# Tuning an antibody Fv against a bacterial thioredoxin-like protein

The starting design is an antibody Fv that sits across helices, loops and a short strand of its target, a bacterial thioredoxin-like fold domain-containing protein. All structures and binding outcomes here are computed, and none has been tested experimentally.

Target: MEPHEKATQDCLAIEDDGAALACLKKVIEQYSDSDSCRPKLVLLVQEGCMPCKEEAALHKDDIARGIVQKISVNSSEGFAIAKKNDIFRIPSLLLLDCHDNLIMPV

Starting design: VH: QVQLVESGPGRVKPSQTLSLTCTVSGDLSPSIGPGLNWIRQPAGKELEWIGRINYSGVTLYNPSLKSRVTISVDRSKNEFSLTLNSVTAADTAVYFCGRQTRFYAFLYWGQGTLVTVSS VL: AIQMTQSPSTLSASVGDRVTITCRASQDRNKFNAWYQQKPGKAPKLLIYDATFLESGVPTRFSGSGSGTEFTLTISSLQPDDFASYYCQQAQRRITFGRGTKVEIK

Folding the sequences together gives this model.
Amino acid sequence: MEPHEKATQDCLAIEDDGAALACLKKVIEQYSDSDSCRPKLVLLVQEGCMPCKEEAALHKDDIARGIVQKISVNSSEGFAIAKKNDIFRIPSLLLLDCHDNLIMPV
Amino acid sequence: QVQLVESGPGRVKPSQTLSLTCTVSGDLSPSIGPGLNWIRQPAGKELEWIGRINYSGVTLYNPSLKSRVTISVDRSKNEFSLTLNSVTAADTAVYFCGRQTRFYAFLYWGQGTLVTVSS
Amino acid sequence: AIQMTQSPSTLSASVGDRVTITCRASQDRNKFNAWYQQKPGKAPKLLIYDATFLESGVPTRFSGSGSGTEFTLTISSLQPDDFASYYCQQAQRRITFGRGTKVEIK
Repeated sequence: MEPHEKATQDCLAIEDDGAALACLKKVIEQYSDSDSCRPKLVLLVQEGCMPCKEEAALHKDDIARGIVQKISVNSSEGFAIAKKNDIFRIPSLLLLDCHDNLIMPV
Repeated sequence: QVQLVESGPGRVKPSQTLSLTCTVSGDLSPSIGPGLNWIRQPAGKELEWIGRINYSGVTLYNPSLKSRVTISVDRSKNEFSLTLNSVTAADTAVYFCGRQTRFYAFLYWGQGTLVTVSS
Repeated sequence: AIQMTQSPSTLSASVGDRVTITCRASQDRNKFNAWYQQKPGKAPKLLIYDATFLESGVPTRFSGSGSGTEFTLTISSLQPDDFASYYCQQAQRRITFGRGTKVEIK
């Protein structure tokens, strides 16, 4: 098991959702330079969506640092992620693998 | 459509290990939903979620069972396994496998298999 | 840990009655709510997903409402096929079921 996979698994075992998310953000930042297939946090948003703007504001610094990737479902990439993983609620914060498969909503 | 079938022994002795398999057939897109789950229900009692494994092999367990439970996948056979160690009479239940689809609801359930823990 | 309070535990009703079942969760963060019907010796059957959406093939007399921590399943006019046990579920990362409501013939 790769070190980042173990670290991700440990974060997901944390019962408190806020603590689990904080844990995941640290793992993503720690392994940002890894060449291996690693997980990512994606915030799916939609154009003209006020709840999306509110959610993005909560993650403003993490988006700026690349820890959270903000992706619009209006883009081809965002649409593909949403369709592939059966995502109907927007905004959604998602933990994806490197192939854009949903590991877990966060 | 997705079909789920549980299989395994119907009786397990106390202190031994319960092992079950869920075989999945039908539409098997690996990217659909957050994964396969094991759920159990003692006779006349509540549903209890045991744990989940997703297609990437990531597991999450009910904290009350975490020390005794292992869930695994054999992708070549589309089989998902449950192992529960050190069983007691309290583990007697109908065991279901269930697959979450949209909004993490269980649309697809197996018919369930009764496991009795007795000498 | 999320706790679910489902009420009532048992409900006696007649054909034609309006039946209401309530489910309360201990946490109000972006959790998905679902409702299931279960008859003896059978697996649960999905009725409602994401609090309000009726699953395909479920009769329109079933409806769901609520948000946050309180959710309601309503059967507008009880039919003979509706005498069963009903369970609410909350899910995102972890899965929690309510204790169930048995709807019995009066």

Numbering is sequential along each chain. In CDR-H2, heavy-chain Ser56 and Thr59 hydrogen-bond to target Asp97 and Gln9, while heavy-chain Val58 rests on target Ile103. CDR-H3 meets target Asp86, Phe88, Leu102 and Pro105. The light chain forms salt bridges with target Asp17 and Arg89 and hydrogen-bonds to the target backbone from Leu12 to Glu15.

Each round modifies the best design so far, the incumbent, and substitutions carry forward only when the variant replaces it.

## Round 1

Heavy-chain Arg102 to Leu replaces a residue that holds target Asp86 through a salt bridge and a backbone hydrogen bond, and leans on Phe88. The predicted verdict is greatly reduced binding.

No reliable pose emerges. Leucine keeps some hydrocarbon surface but cannot pair with a carboxylate, so the lost charge is a plausible cause.

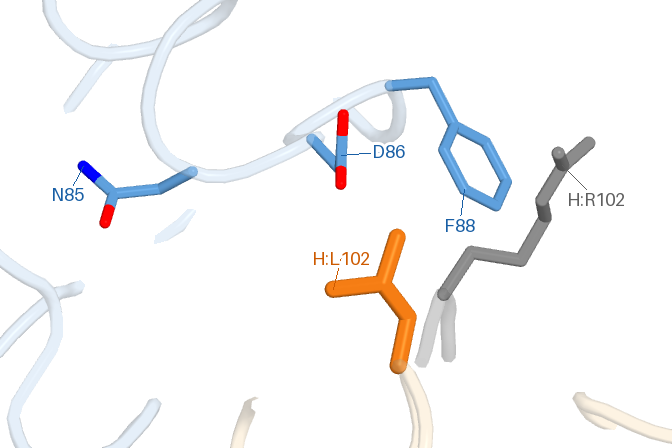
Heavy-chain Arg102 to Leu, with the old side chain gray, the new one orange, and target Asn85, Asp86 and Phe88 blue. Dashes in these pictures mark polar contacts in a single prediction; a bond that most other predictions lack is treated as absent in the text.

## Round 2

The substitutions are heavy-chain Ser31 to Asp, Asn54 to Tyr and Thr101 to His. The serine rests on target Lys84, the asparagine grazes Leu102 and Ile103, and the threonine grazes Asp86. The variant behaves as a compromised binder in the prediction.

Its placement is too uncertain for contacts to explain why.

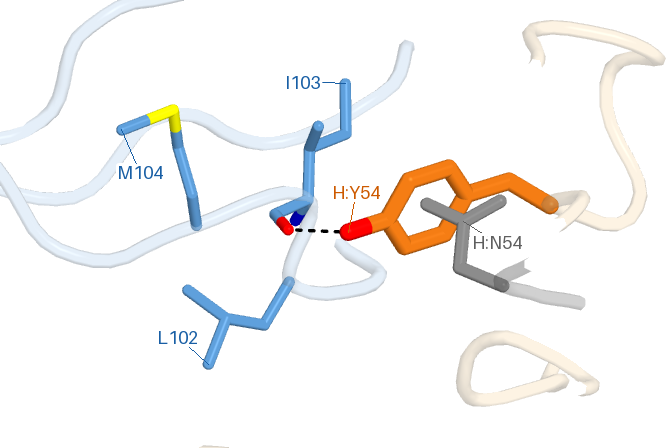
Heavy-chain Asn54 to Tyr beside target Leu102, Ile103 and Met104.

## Round 3

Heavy-chain Val58 to Leu lengthens a side chain lying against target Ile103. The modelled grip is much tighter than before, and this variant becomes the incumbent.

Leucine keeps target Ile103 and also reaches Gln9 and Leu12. Its extra carbon probably lets it bridge strand and helix, burying more nonpolar surface. Elsewhere, light-chain Asp50 and Phe53 gain contact with target Phe88.

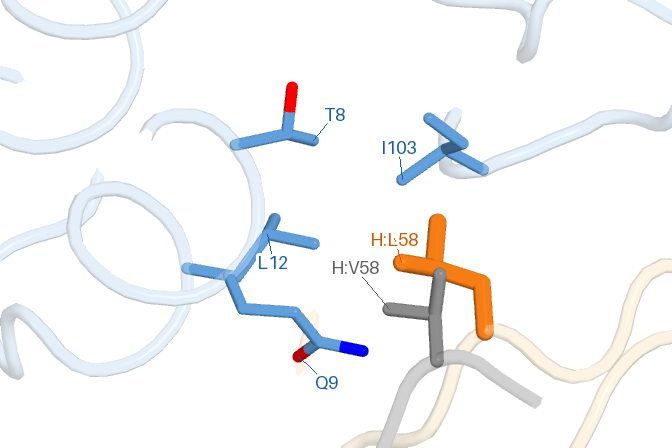
Heavy-chain Val58 to Leu among target Thr8, Gln9, Leu12 and Ile103.

## Round 4

This round combines heavy-chain Asn54 to Leu, Phe103 to Tyr and Tyr104 to Pro. In the incumbent, the asparagine hydrogen-bonds to target Asp97, the phenylalanine nestles among Ile87, Phe88, Leu94, Leu102 and Pro105, and the tyrosine covers Met104 and Pro105. The computed verdict is reduced binding.

Leucine settles on target Ile103, the new tyrosine misses Phe88 and Leu94, and proline only brushes Phe88. Both polar and nonpolar losses may contribute.

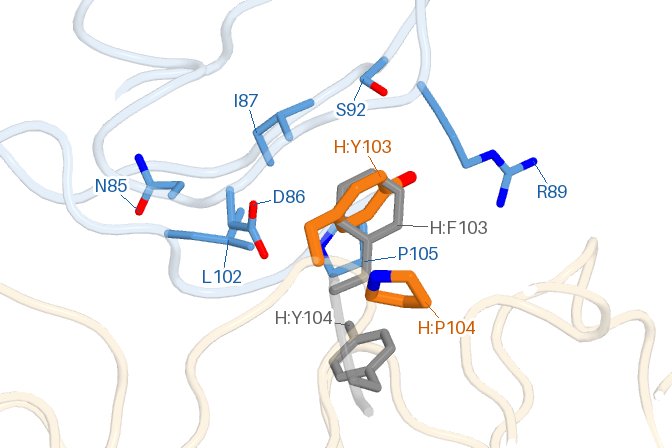
Heavy-chain Phe103 to Tyr and Tyr104 to Pro near target Ile87, Leu102 and Pro105.

## Round 5

Heavy-chain Gly33 to Glu adds a side chain where glycine skims target Lys84, Asn85, Asn101 and Leu102. The variant is modelled as a severely compromised binder.

Glutamate merely grazes target Leu102. Heavy-chain Ser56 loses its hydrogen bonds to target Asp97 and Asn101, and heavy-chain Arg102 its backbone bond to target Asp86. Glycine's small size likely permits a close approach that other residues rely on.

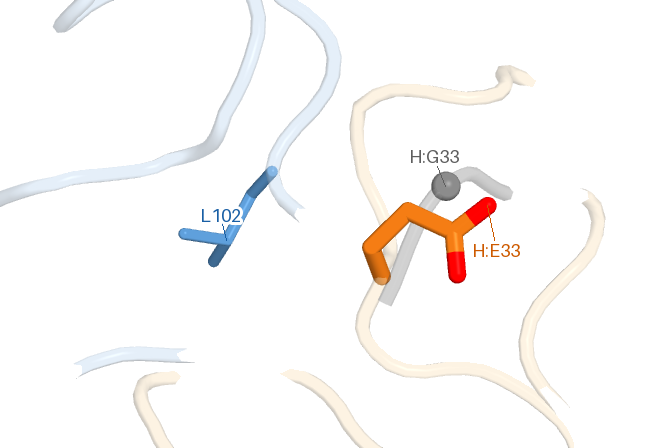
Heavy-chain Gly33 to Glu near target Leu102, with the old binder overlaid on the new pose.

## Round 6

Heavy-chain Gly33 to Glu, Ser56 to Leu and Arg102 to Ser come together. The glycine lies near target Lys84, the serine bonds to Asp97 and Asn101, and the arginine engages Asp86 and Phe88. The predicted grip is looser than before.

In a shifted pose, glutamate has no stable partner, leucine meets target Ile103, and the new serine bonds to the Asn85 backbone. Heavy-chain Tyr55 picks up target Asp97, apparently without compensating for the lost CDR-H2 bonds.

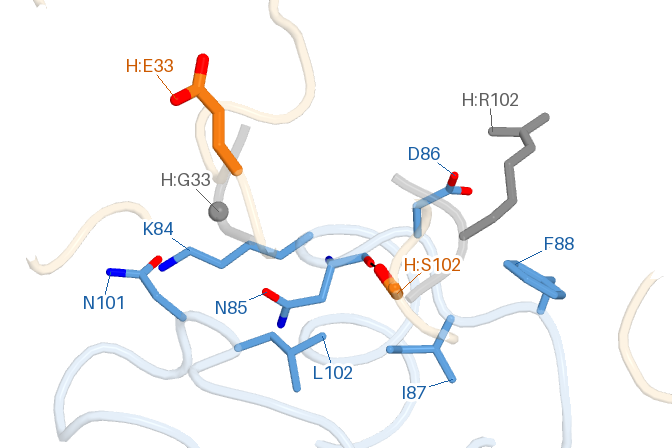
Heavy-chain Arg102 to Ser and Gly33 to Glu near target Lys84, Asn85, Asp86 and Phe88.

## Round 7

Heavy-chain Arg102 to Leu and Phe103 to Val accompany light-chain Phe53 to Ile. All the old residues touch target Phe88, with the arginine also holding Asp86 and heavy-chain Phe103 filling the neighbouring hydrophobic patch. The predicted verdict is sharply reduced binding.

The Fv moves, leaving leucine on target Ile87, valine on Arg89 and isoleucine without lasting contact. CDR-H2 loses bonds to target Asp97, suggesting that disruption around Phe88 spreads across the interface.

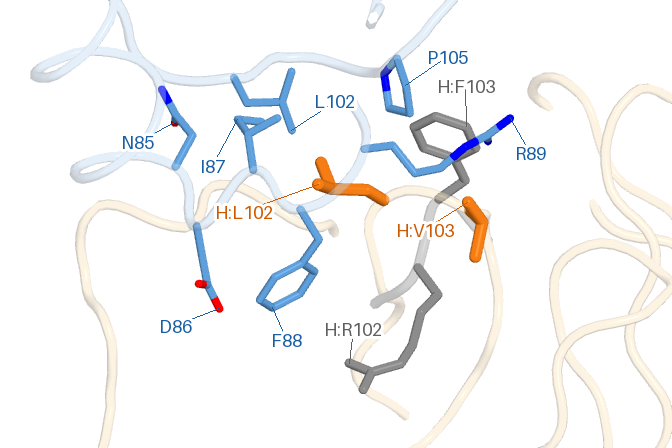
Heavy-chain Phe103 to Val and Arg102 to Leu near target Asp86, Ile87, Phe88 and Arg89, with the old binder overlaid on the new pose.

## Round 8

Heavy-chain Gly33 to Glu joins light-chain Arg29 to Asn and Asp50 to Glu. The glycine skims target Leu102 and its surroundings, the arginine pairs with Asp16, and the aspartate pairs with Arg89 while touching Phe88. The variant behaves as a badly compromised binder in the model.

Light-chain Glu50 preserves its salt bridge, but light-chain Asn29 disengages and heavy-chain Glu33 only grazes target Leu102. Given round 5, the glycine substitution could suffice to explain this.

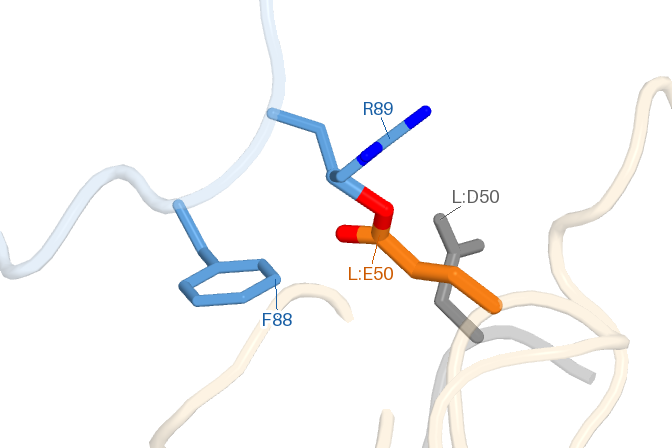
Light-chain Asp50 to Glu beside target Phe88 and Arg89.

## Round 9

Heavy-chain Ser56 to Leu, alone this time, replaces the hydrogen-bond partner of target Asp97 and Asn101. The computed grip is far looser than before.

Leucine finds target Ile103 as the pose shifts, and heavy-chain Asn54 also lets go of target Asp97. A small hydroxyl group suits that carboxylate, and added hydrophobic contact seems a poor exchange.

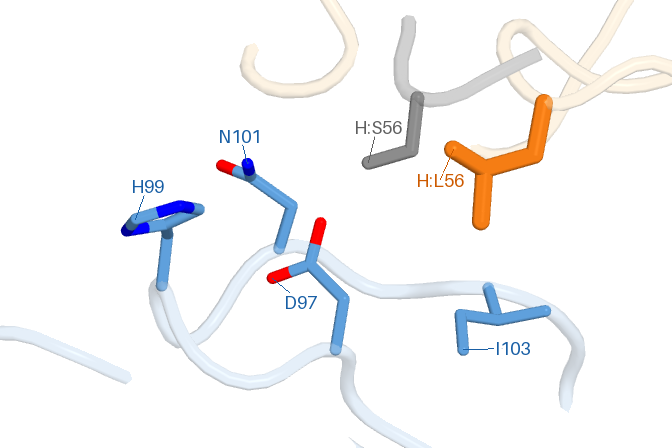
Heavy-chain Ser56 to Leu near target Asp97, His99, Asn101 and Ile103.

## Round 10

Heavy-chain Leu58 to Thr comes with light-chain Arg29 to Lys and Asp50 to Ala. The leucine spans target Gln9, Leu12 and Ile103, while the arginine and aspartate pair with Asp16 and Arg89. The modelled verdict is greatly reduced binding.

There is no dependable pose to inspect. Shrinking the leucine and deleting the acid are both plausible causes, but they cannot be separated.

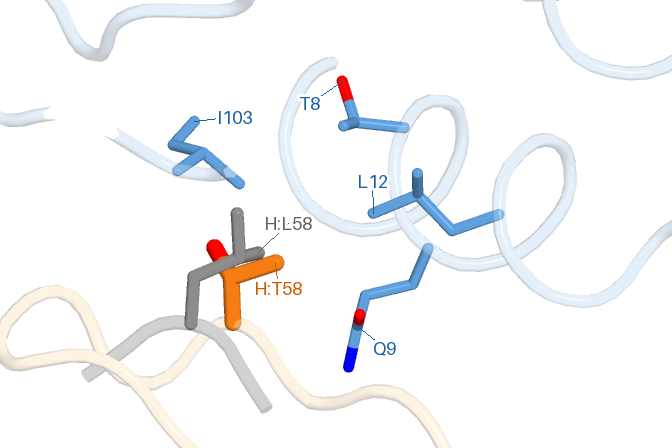
Heavy-chain Leu58 to Thr among target Thr8, Gln9, Leu12 and Ile103.

## Round 11

Heavy-chain Ser56 to Leu and Arg102 to Ser, at the partners of target Asp97 and Asp86, join light-chain Asn30 to Gly, at a residue grazing target Val106. The variant is predicted to be a severely compromised binder.

The pose shifts, with leucine on target Ile103, serine scarcely reaching Asp86 and glycine out of steady contact. The leucine, costly by itself in round 9, probably contributes.

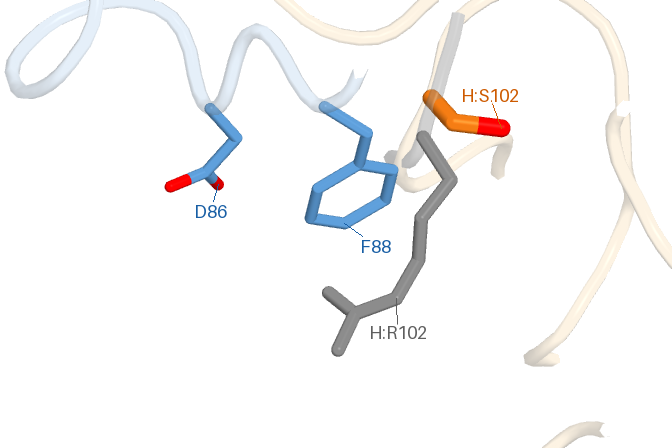
Heavy-chain Arg102 to Ser beside target Asp86 and Phe88.

## Round 12

The substitutions are heavy-chain Ile32 to Gly, Arg102 to Ser and Tyr104 to Leu. The isoleucine brushes target Lys84, the arginine holds Asp86 and Phe88, and the tyrosine covers Met104 and Pro105. The expected grip is looser than before.

Glycine stays peripheral. Serine bonds to the target Asp86 backbone and touches Ile87, while leucine keeps only Pro105. Heavy-chain Phe103 loses target Ile87, Leu94 and Leu102, so its neighbours may help position it.

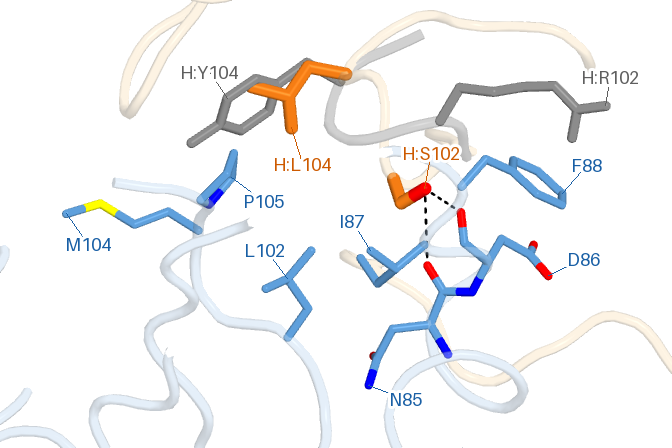
Heavy-chain Arg102 to Ser and Tyr104 to Leu near target Asp86, Ile87, Met104 and Pro105.

## Round 13

Heavy-chain Leu58 to Phe and Leu60 to Val accompany light-chain Arg94 to Phe. Both leucines touch target Leu12, the first also reaching Gln9 and Ile103, while the arginine bonds to the backbone of Leu12, Ile14 and Glu15. The predicted verdict is improved binding, and all three substitutions carry forward.

Heavy-chain Phe58 spreads over target Glu5, Thr8, Leu12, Asp97 and Ile103. Valine retains target Leu12, and light-chain Phe94 rests on target Glu15. A larger residue bridging helix and strand fits round 3, though its contribution is not isolated here.

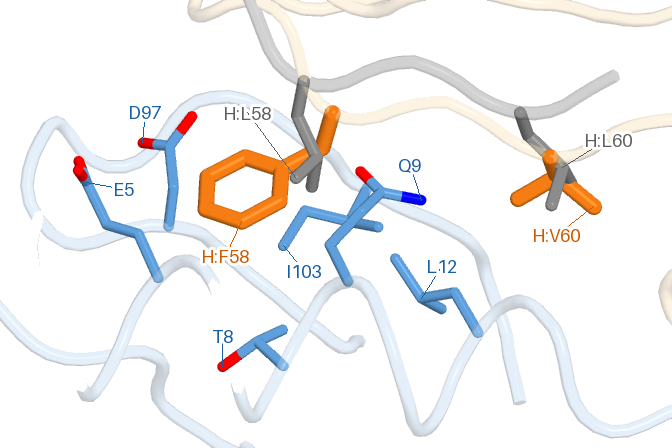
Heavy-chain Leu58 to Phe and Leu60 to Val near target Glu5, Thr8, Leu12, Asp97 and Ile103.

## Round 14

Next come heavy-chain Gly33 to Glu, Ser56 to Leu and Phe103 to Met. The glycine now shares a backbone hydrogen bond with target Lys84, the serine bonds to Asp97 and Asn101, and the phenylalanine touches Ile87, Phe88, Arg89 and Pro105. The variant behaves as a compromised binder in the calculation.

Glutamate disengages, leucine touches target Asp97 without hydrogen bonding, and methionine keeps only Ile87 and Pro105. The first two substitutions, each unfavorable alone earlier, are likely contributors.

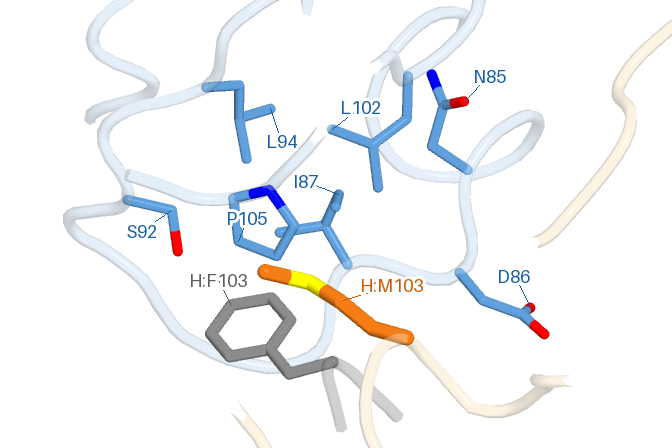
Heavy-chain Phe103 to Met near target Ile87, Leu94, Leu102 and Pro105.

## Round 15

This round combines heavy-chain Gly33 to Glu, Leu36 to Trp and Phe58 to Leu. The glycine bonds to target Lys84, the leucine has no regular target contact, and the phenylalanine bridges helix and strand. The modelled grip is much looser than before.

Neither glutamate nor tryptophan engages the target, and heavy-chain Leu58 keeps only target Ile103. Leucine reaches further in round 3, so the accompanying substitutions may be disturbing its placement.

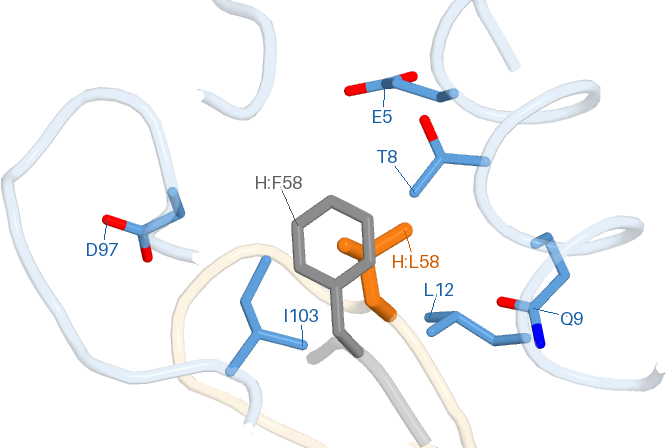
Heavy-chain Phe58 to Leu near target Glu5, Thr8, Leu12 and Ile103.

## Round 16

Heavy-chain Asn54 to Leu replaces a residue hydrogen-bonded to target Asp97 and the Leu102 backbone. The computed verdict is reduced binding.

Leucine lies against target Ile103, and heavy-chain Phe58 loses target Asp97. Because leucine and asparagine are similar in size, the missing amide is the likely explanation.

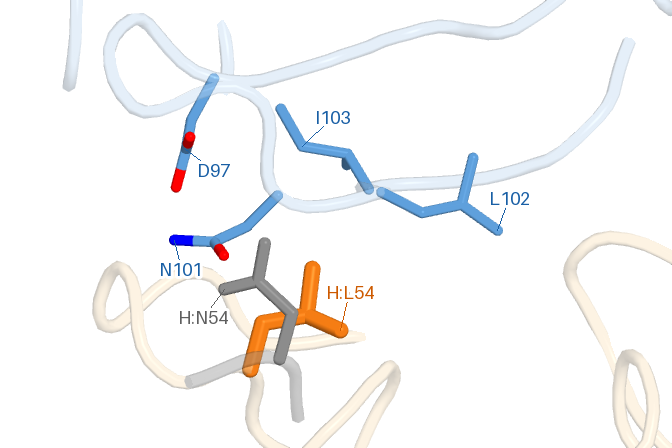
Heavy-chain Asn54 to Leu near target Asp97, Asn101, Leu102 and Ile103.

## Round 17

Heavy-chain Tyr55 to Pro and Thr101 to Gly join light-chain Phe32 to Asp. The tyrosine grazes target Asn101, the threonine grazes Asp86, and the phenylalanine has no consistent partner. The variant is predicted to be an improved binder and becomes the incumbent.

Proline sits against target Asn101, while glycine and aspartate only brush Asp86 and Arg89. Heavy-chain Pro34, Asn54 and Tyr104 gain packing with target Leu102, Ile103 and Ile87 respectively, although other contacts disappear. Altered loop shape may be responsible, but no single substitution can take the credit.

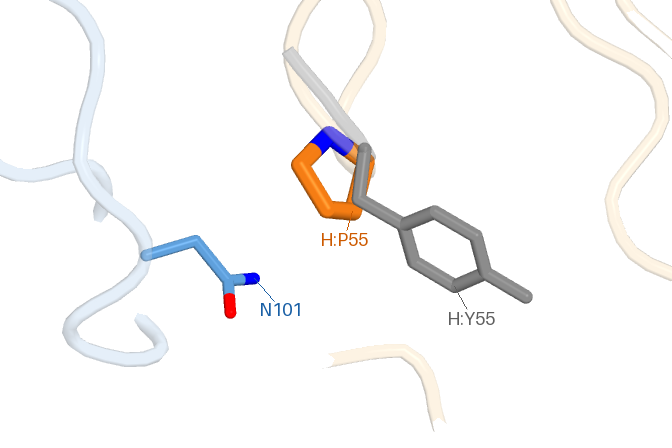
Heavy-chain Tyr55 to Pro beside target Asn101.

## Round 18

Heavy-chain Ser56 to Leu and Arg102 to Ser accompany light-chain Lys31 to His. The serine bonds to target Asp97, the arginine now only leans on Phe88, and the lysine skims Arg89. The predicted grip is looser than before.

The new serine and histidine keep their predecessors' contacts, but leucine moves to target Asn101 and Ile103. Heavy-chain Asn54 also loses its bond to target Asp97, again suggesting a cost to abandoning that carboxylate.

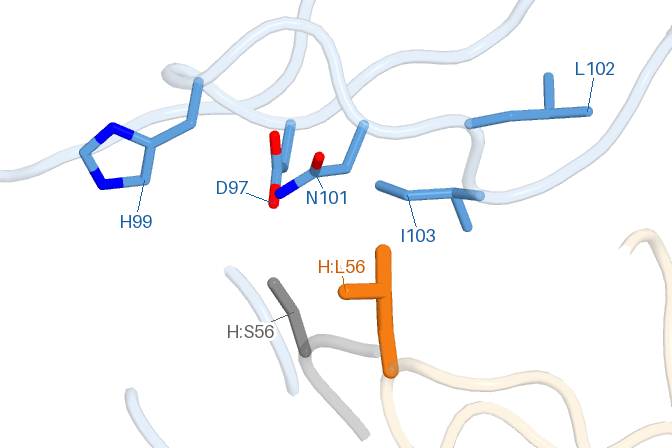
Heavy-chain Ser56 to Leu near target Asp97, Asn101 and Ile103.

## What this target wants from a binder

The best design is the round 17 variant, with a confidently modelled interface and much better predicted binding than the start. It carries heavy-chain Tyr55 to Pro, Val58 to Phe, Leu60 to Val and Thr101 to Gly, plus light-chain Phe32 to Asp and Arg94 to Phe.

Final design: VH: QVQLVESGPGRVKPSQTLSLTCTVSGDLSPSIGPGLNWIRQPAGKELEWIGRINPSGFTVYNPSLKSRVTISVDRSKNEFSLTLNSVTAADTAVYFCGRQGRFYAFLYWGQGTLVTVSS VL: AIQMTQSPSTLSASVGDRVTITCRASQDRNKDNAWYQQKPGKAPKLLIYDATFLESGVPTRFSGSGSGTEFTLTISSLQPDDFASYYCQQAQRFITFGRGTKVEIK

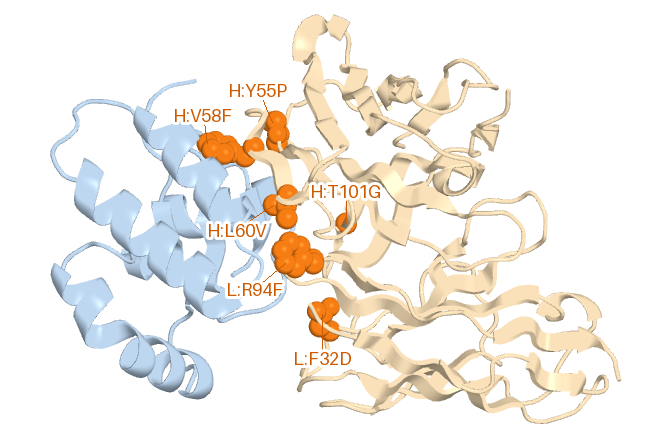
The final complex, with the target pale blue, the binder pale orange and side chains that differ from the start as orange spheres.

The predictions favor a large hydrophobic residue at heavy-chain position 58, spanning target Leu12 and Ile103. Beside it, they favor small hydrogen-bonding residues, heavy-chain Asn54 and Ser56, facing target Asp97.

In CDR-H3, they favor keeping heavy-chain Arg102 against target Phe88, although its original salt bridge is absent from the final model. Aromatic heavy-chain Phe103 and Tyr104 cover the patch around target Ile87, Phe88 and Pro105, with support only from combined substitutions. Light-chain Asp50 and Arg93 supply complementary charges for target Arg89 and Asp17, though neither is tested alone.

The clearest things to avoid, each predicted to weaken binding by itself, are glutamate in place of heavy-chain Gly33 and leucine at heavy-chain positions 54, 56 or 102. In these models, added hydrophobic bulk pays where it extends existing packing and costs where it displaces a polar partner.